# Shaping a minibinder for a bacterial response regulator

The starting design is a 71-residue minibinder that lays two helices against its target, a bacterial response regulator transcription factor.

Target sequence: MNGLIVDDHQLFVAGIKHVLKQLDDNITISEAPDAERCLEILSENRDMDFLLLDLHLPGLDGLAVLEILRNRWPWIPVLIVTGTQDAHIAQRVIDSGAAGYLCKTSPPSEFVEAIRQVLNGEVYISAEQSAFIQKIDEKETDGGLVTRFTSRQLEVLNLMAQGHPNKIIASKLGLTEHTVKVHISNIFHTMGVHNRTACVKEAVRIGIVHLPTDS

Starting design: MDTIEELIERFEELVSMLKIYIGLLEYLLEKLKKSSNPEERKRLIEEIIITIRDIIEIIEKMIEIIEEMLQ

On binder helix 1, Met17, Ile20, Tyr21 and Leu24 cover a hydrophobic patch formed by target Leu39, Leu60 and Ile68, while binder Tyr27 and Lys31 reach target Glu44. On helix 2, Glu47, Ile50, Thr51 and Asp54 surround target Arg72.

All structures, gains, losses and neutral effects described here are computed rather than measured. Each step alters the running best, initially the starting design, and only improvements carry forward.

## Step 1: K19R

Problem: Binder Lys19, on helix 1, has no lasting target contact. Characterise the effect of K19R on binding.

Solution: Neutral: predicted binding is essentially unaltered. Arginine keeps the positive charge and likewise makes no steady contact. Elsewhere, binder Glu13 loses a like-charge approach to target Asp61, and binder Arg43 loses its hydrogen bond to the backbone of target Ser43.

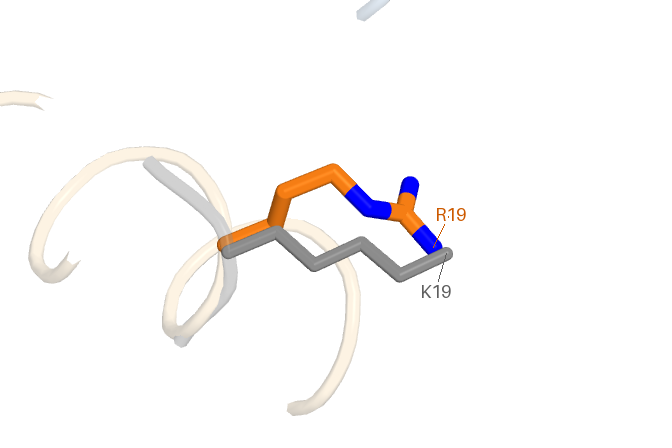
K19R has no target residue near enough to draw; close-ups show old side chains in gray, new ones in orange and target residues in blue. Here and below, any dashes link polar atoms that lie close in one sampled model; the description keeps to bonds found in a majority of the models.

## Step 2: I20T

Problem: Binder Ile20 nestles against target Leu39, Leu60 and Ile68. Report the expected binding outcome of I20T.

Solution: Likely comparable to the running best. The binder sits differently, with Thr20 touching target Ala64, Glu67 and Ile68. Its hydrogen bond to Glu67 may offset the loss of hydrophobic surface.

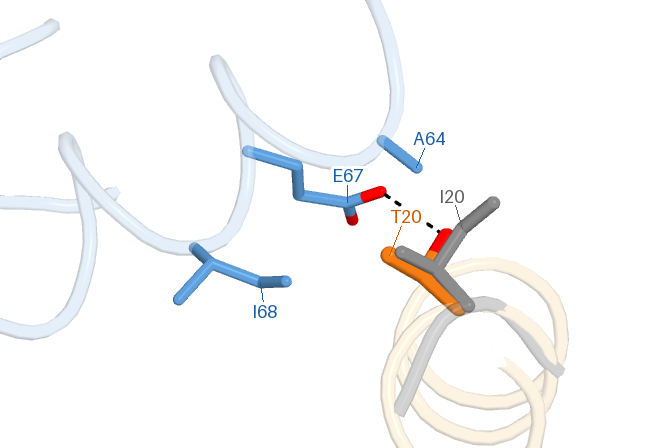
I20T with target Ala64, Glu67 and Ile68, the old binder overlaid on the new pose.

## Step 3: I50W

Problem: Binder Ile50, on helix 2, leans on target Arg72. Rate I50W for its effect on binding.

Solution: Harmful, by prediction. The binder cannot be placed reliably, so its new contacts are unknown. Tryptophan may be too bulky for the space beside target Arg72.

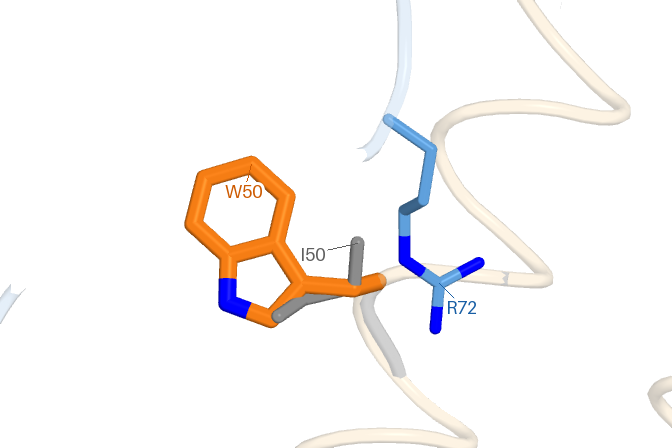
I50W overlaid on the earlier pose, beside target Arg72.

## Step 4: L24E

Problem: Binder Leu24, on helix 1, rests against target Leu39. Does L24E disrupt association with the target?

Solution: Yes, association is predicted to suffer. No dependable arrangement emerges. A carboxylate is probably costly to bury against leucine, and nearby target Glu40 may repel it.

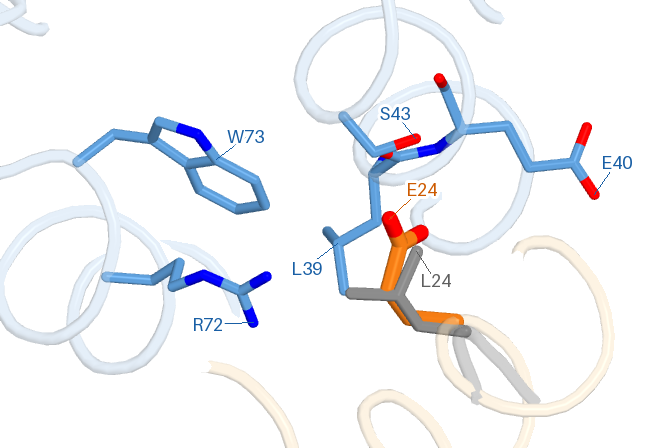
L24E overlaid on the earlier pose, near target Leu39, Glu40 and Trp73.

## Step 5: L24S

Problem: Would you expect L24S, which replaces the same leucine facing target Leu39, to destabilise the complex?

Solution: Yes, the modelled complex is likely destabilised, and the binder's placement is again uncertain. Serine is uncharged, so the two changes together suggest that losing hydrophobic packing here is damaging in itself.

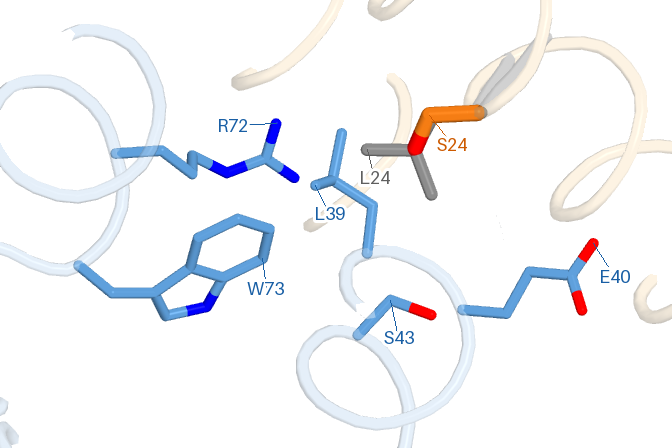
L24S overlaid on the earlier pose, near target Leu39, Ser43 and Trp73.

## Step 6: S16L, E47Y, D54Y, E57H

Problem: Binder Glu47 and Asp54 form salt bridges with target Arg72, and Asp54 also hydrogen-bonds to target Asn71. Binder Ser16 and Glu57 graze target Leu60 and Asn71, respectively. Characterise the combined effect of S16L, E47Y, D54Y and E57H.

Solution: Unfavourable: predicted binding suffers. No clear binding mode remains. Removing both acidic partners of target Arg72 is a plausible cause, although this step cannot separate the four changes.

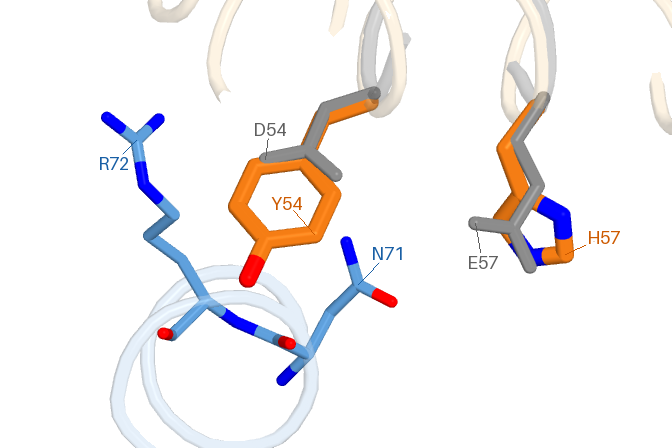
D54Y and E57H overlaid on the earlier pose, with target Asn71 and Arg72.

## Step 7: D54N

Problem: Binder Asp54 hydrogen-bonds to target Asn71 and pairs with the charge of target Arg72. Report the expected binding outcome of D54N.

Solution: Binding is expected to be impaired, and the complex has no trustworthy geometry. Asparagine retains aspartate's size and can still hydrogen-bond, which points to the negative charge as the important feature.

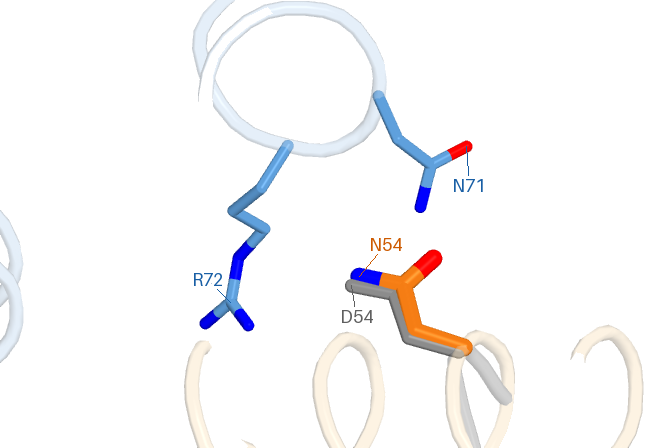
D54N overlaid on the earlier pose, with target Asn71 and Arg72.

## Step 8: E13L, S16F, L24R, Y27R

Problem: Along binder helix 1, Glu13 lies near target Asp61, Ser16 brushes target Leu60, Leu24 meets target Leu39, and Tyr27 contacts target Glu40 and Glu44. Rate E13L, S16F, L24R and Y27R together.

Solution: Most likely harmful to predicted binding. The new contacts cannot be established. Arginines might seem suited to the target's glutamates, but L24R removes a leucine that already appears important. The other changes may contribute too.

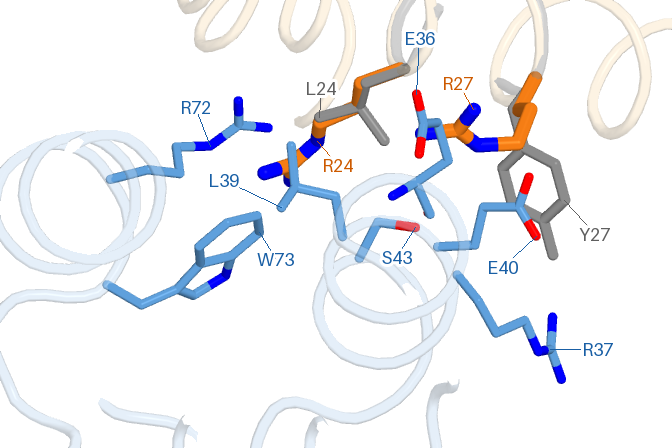
L24R and Y27R overlaid on the earlier pose, near target Glu36, Leu39, Glu40 and Ser43.

## Step 9: I20L

Problem: Binder Ile20 occupies the patch formed by target Leu39, Leu60 and Ile68. Does I20L disrupt association?

Solution: No, predicted association is greatly promoted, and this becomes the running best. Leu20 keeps target Leu60 and Ile68 while trading Leu39 for Ala35 and Glu36. Leucine is similarly hydrophobic but branches farther from the backbone, which may fit this surface better.

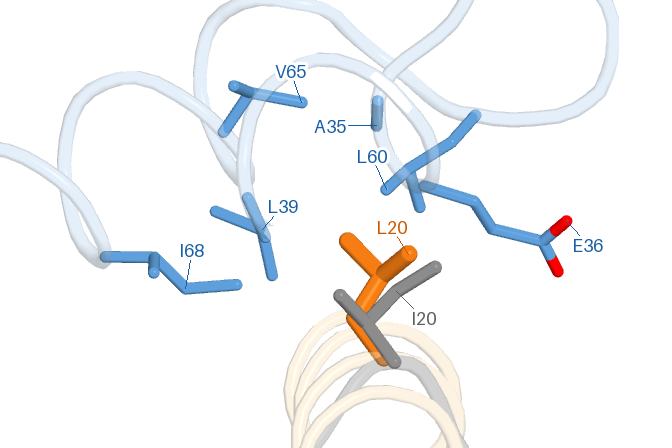
I20L among target Ala35, Glu36, Leu39, Leu60 and Ile68.

## Step 10: L70E

Problem: Binder Leu70, at the end of helix 2, makes no consistent target contact. Would you expect L70E to destabilise the complex?

Solution: No, computed stability stays about the same, so Leu70 remains. Glutamate does not engage the target either, which probably explains why the added charge matters little.

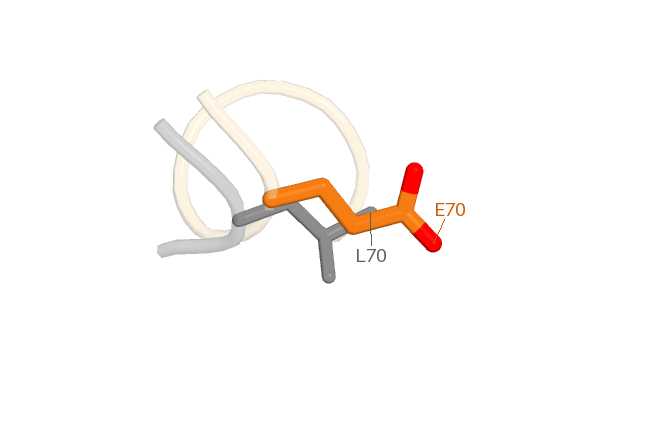
L70E, with no target residue close enough to draw.

## Step 11: D2R

Problem: Binder Asp2, in the loop at the amino terminus, has no steady partner on the target. Characterise the effect of D2R.

Solution: Favourable: predicted binding improves, and D2R joins I20L in the running best. Arg2 has no steady partner either, so the contacts do not explain why reversing this charge helps.

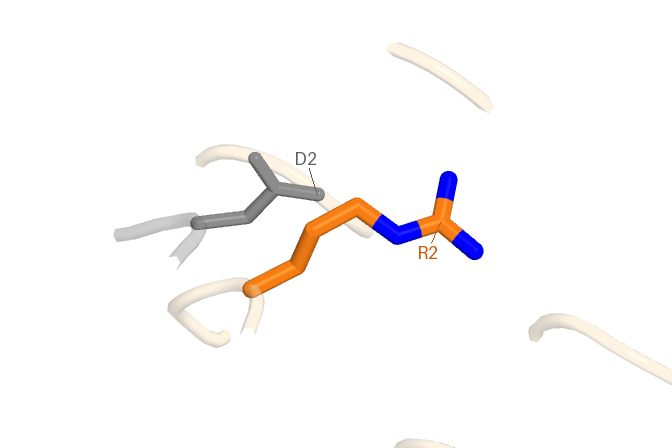
D2R, with no target residue within drawing range.

## Step 12: E9K, L24F, E26K, I50Q

Problem: Binder Leu24 touches target Leu39, and binder Ile50 touches target Arg72. Glu9 and Glu26, on binder helix 1, lack lasting target contacts. Report the expected outcome of E9K, L24F, E26K and I50Q.

Solution: Binding is expected to improve, and all four changes carry forward. Binder Phe24 spans target Leu39, Ser43 and Trp73, while binder Gln50 still lies against target Arg72. Binder Leu20 picks up target Leu39, and binder Glu47 gains a hydrogen bond to target Ser43. Two salt bridges disappear: binder Lys31 to target Glu44, and binder Glu47 to target Arg72.

The aromatic ring may fill the patch more fully, and the lysines may complement this acidic face from a distance, but no single change can take the credit.

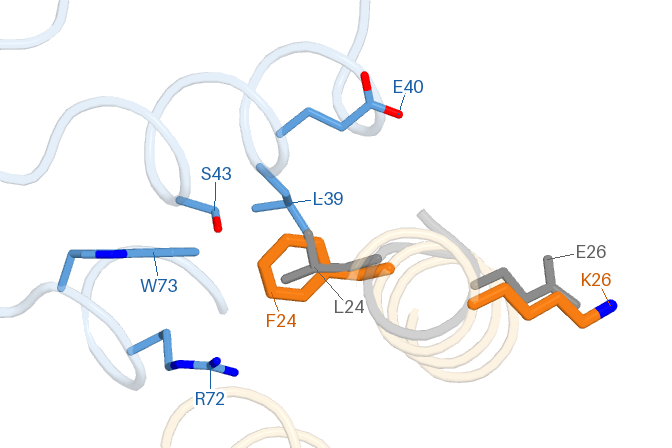
L24F and E26K with target Leu39, Ser43 and Trp73.

## Step 13: R10Y, S16Q, Y27W, Q50E

Problem: Binder Arg10, on helix 1, now forms a salt bridge with target Glu67. Binder Ser16 skims target Leu60, Tyr27 lies along target Glu40 and hydrogen-bonds to target Glu44, and Gln50 meets target Arg72. Rate R10Y, S16Q, Y27W and Q50E together.

Solution: Harmful, according to the prediction. Binder Tyr10 and Met17 lose contact with target Glu67, Gln16 still only skims target Leu60, and Trp27 adds target Ser43 but lacks the hydrogen bond. The losses apparently outweigh new salt bridges from binder Glu50 to target Arg72 and binder Lys31 to target Glu44, though individual contributions are unresolved.

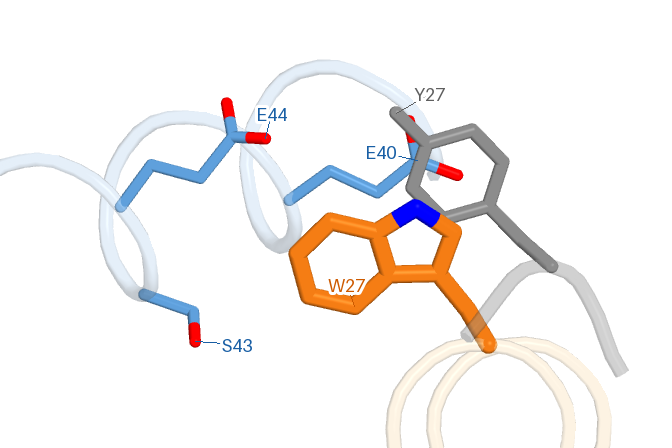
Y27W beside target Glu40, Ser43 and Glu44.

## Step 14: E47I, Q50F, D54E, E57Q

Problem: Binder Glu47, Gln50 and Asp54 all contact target Arg72. Glu47 also bonds to target Ser43, and Asp54 to target Asn71, which binder Glu57 only brushes. Do E47I, Q50F, D54E and E57Q disrupt association?

Solution: Yes, predicted association is severely disrupted, leaving no credible placement. Two hydrophobic replacements and a longer acid may dismantle the polar network around target Arg72.

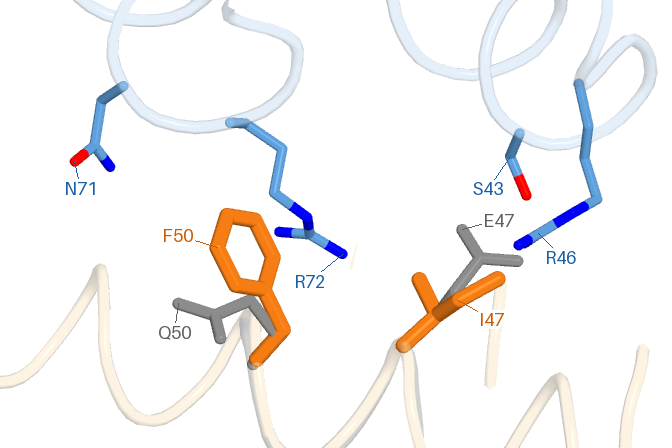
E47I and Q50F overlaid on the earlier pose, with target Ser43, Arg46, Asn71 and Arg72.

## Step 15: Y21E, F24I, E47L, E57Q

Problem: Binder Tyr21 covers target Ile68, and Phe24 covers target Leu39, Ser43 and Trp73. Binder Glu47 hydrogen-bonds to target Ser43 and Arg72, while Glu57 grazes target Asn71. Would you expect Y21E, F24I, E47L and E57Q to destabilise the complex?

Solution: Yes, the complex is predicted to be far less stable. Its contacts cannot be assigned. Removing two aromatic rings and a hydrogen-bonding side chain plausibly loosens both helices from the target.

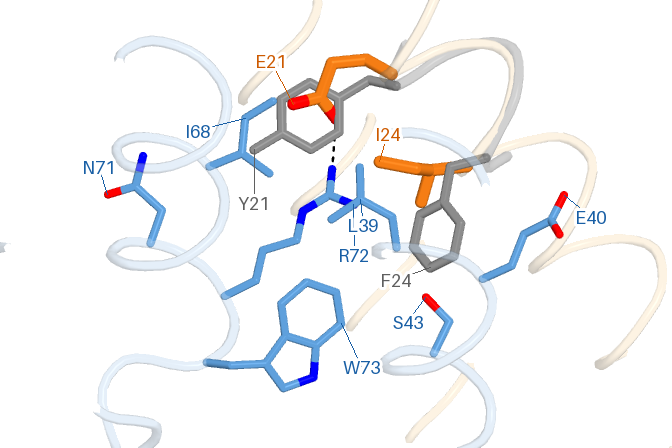
F24I and Y21E with target Leu39, Ile68 and Trp73.

## Step 16: K61Y

Problem: Binder Lys61, on helix 2, forms a salt bridge with target Glu67. Characterise the effect of K61Y.

Solution: Unfavourable: computed binding weakens. Tyr61 holds no steady contact, and binder Glu13 no longer approaches target Ala64 or Glu67. The likely cost is the salt bridge, which a neutral ring cannot replace.

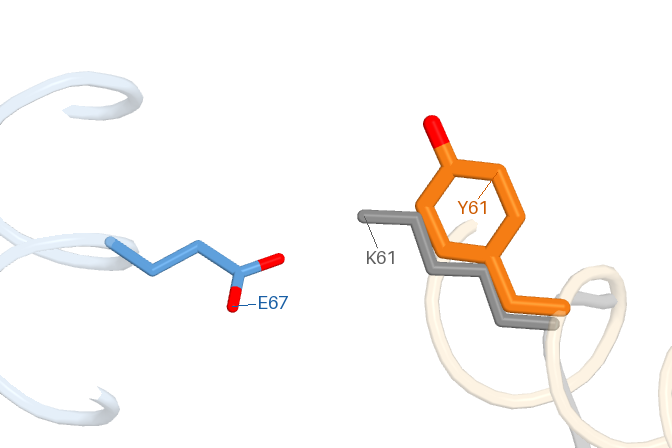
K61Y with target Glu67.

## Step 17: S16Q

Problem: Binder Ser16 makes only glancing contact with target Leu60. Report the expected outcome of S16Q alone.

Solution: Predicted binding is comparable to the running best, so Ser16 stays. The longer glutamine settles against target Leu60 without evident benefit. This suggests that the loss in step 13 depends on the other changes.

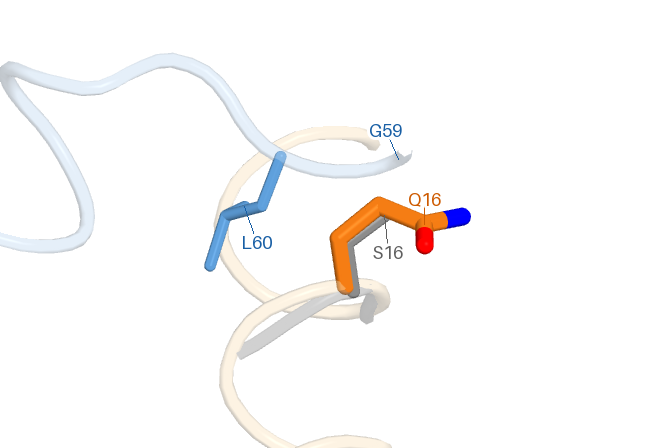
S16Q beside target Gly59 and Leu60.

## Step 18: F24I

Problem: Binder Phe24 lies against target Leu39, Ser43 and Trp73. Rate F24I alone.

Solution: Very harmful to predicted binding. The binder finds no well-defined position, so hydrophobicity alone seems insufficient. Isoleucine branches next to the backbone and may lack the fit that phenylalanine, or leucine earlier, provides. This change could also account for much of the loss in step 15.

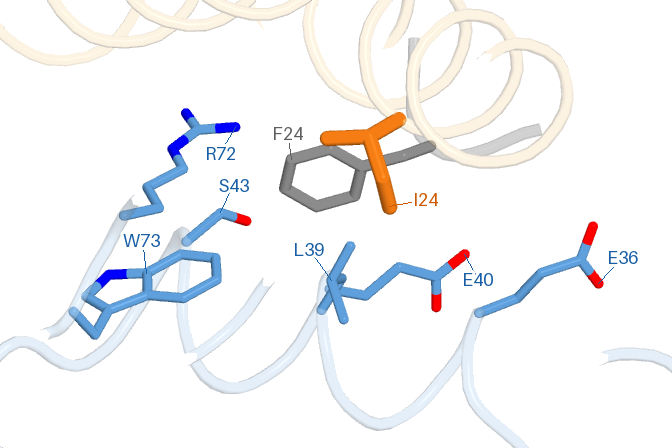
F24I with target Leu39, Ser43 and Trp73.

## The overall best design

The design from step 12 is the overall best, with far better predicted binding than the start and a confidently modelled interface. It carries D2R, E9K, I20L, L24F, E26K and I50Q.

Final design: MRTIEELIKRFEELVSMLKLYIGFLKYLLEKLKKSSNPEERKRLIEEIIQTIRDIIEIIEKMIEIIEEMLQ

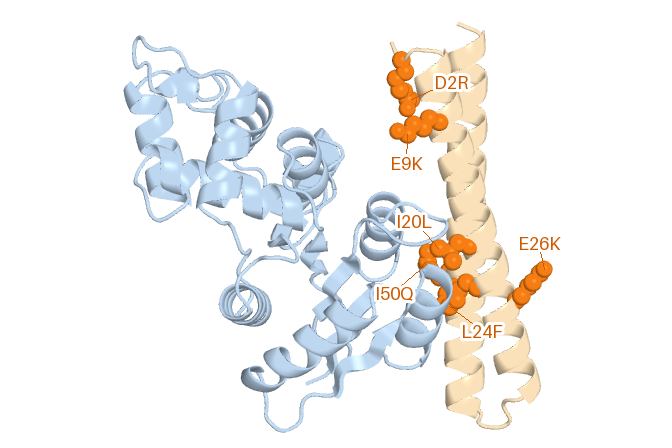
The whole final complex, with the target pale blue, the binder pale orange and side chains that differ from the start as orange spheres.

## What this target wants from a binder

The predictions favour well-fitted hydrophobic side chains on binder helix 1. Leucine is preferred at position 20, against target Ala35, Glu36 and Leu39, and phenylalanine suits position 24, where it reaches target Trp73. Binder Met17 and Tyr21 complete the cover over target Leu60 and Ile68.

Around that patch, they favour complementary polar groups. Binder Asp54 supplies a negative charge for target Arg72, supported by hydrogen bonds from binder Glu47 and Thr51. Binder Lys61 and Arg10 offer positive charges to target Glu67, and binder Tyr27 hydrogen-bonds to target Glu44. Of these, only Asp54 and Lys61 are tested by single changes.

The predictions argue against charged, small polar or isoleucine side chains at binder position 24, tryptophan at 50, and removal of the charge at 54 or 61. Even conservative changes deserve care at this interface, where a different branch point or a missing charge can shift the predicted outcome.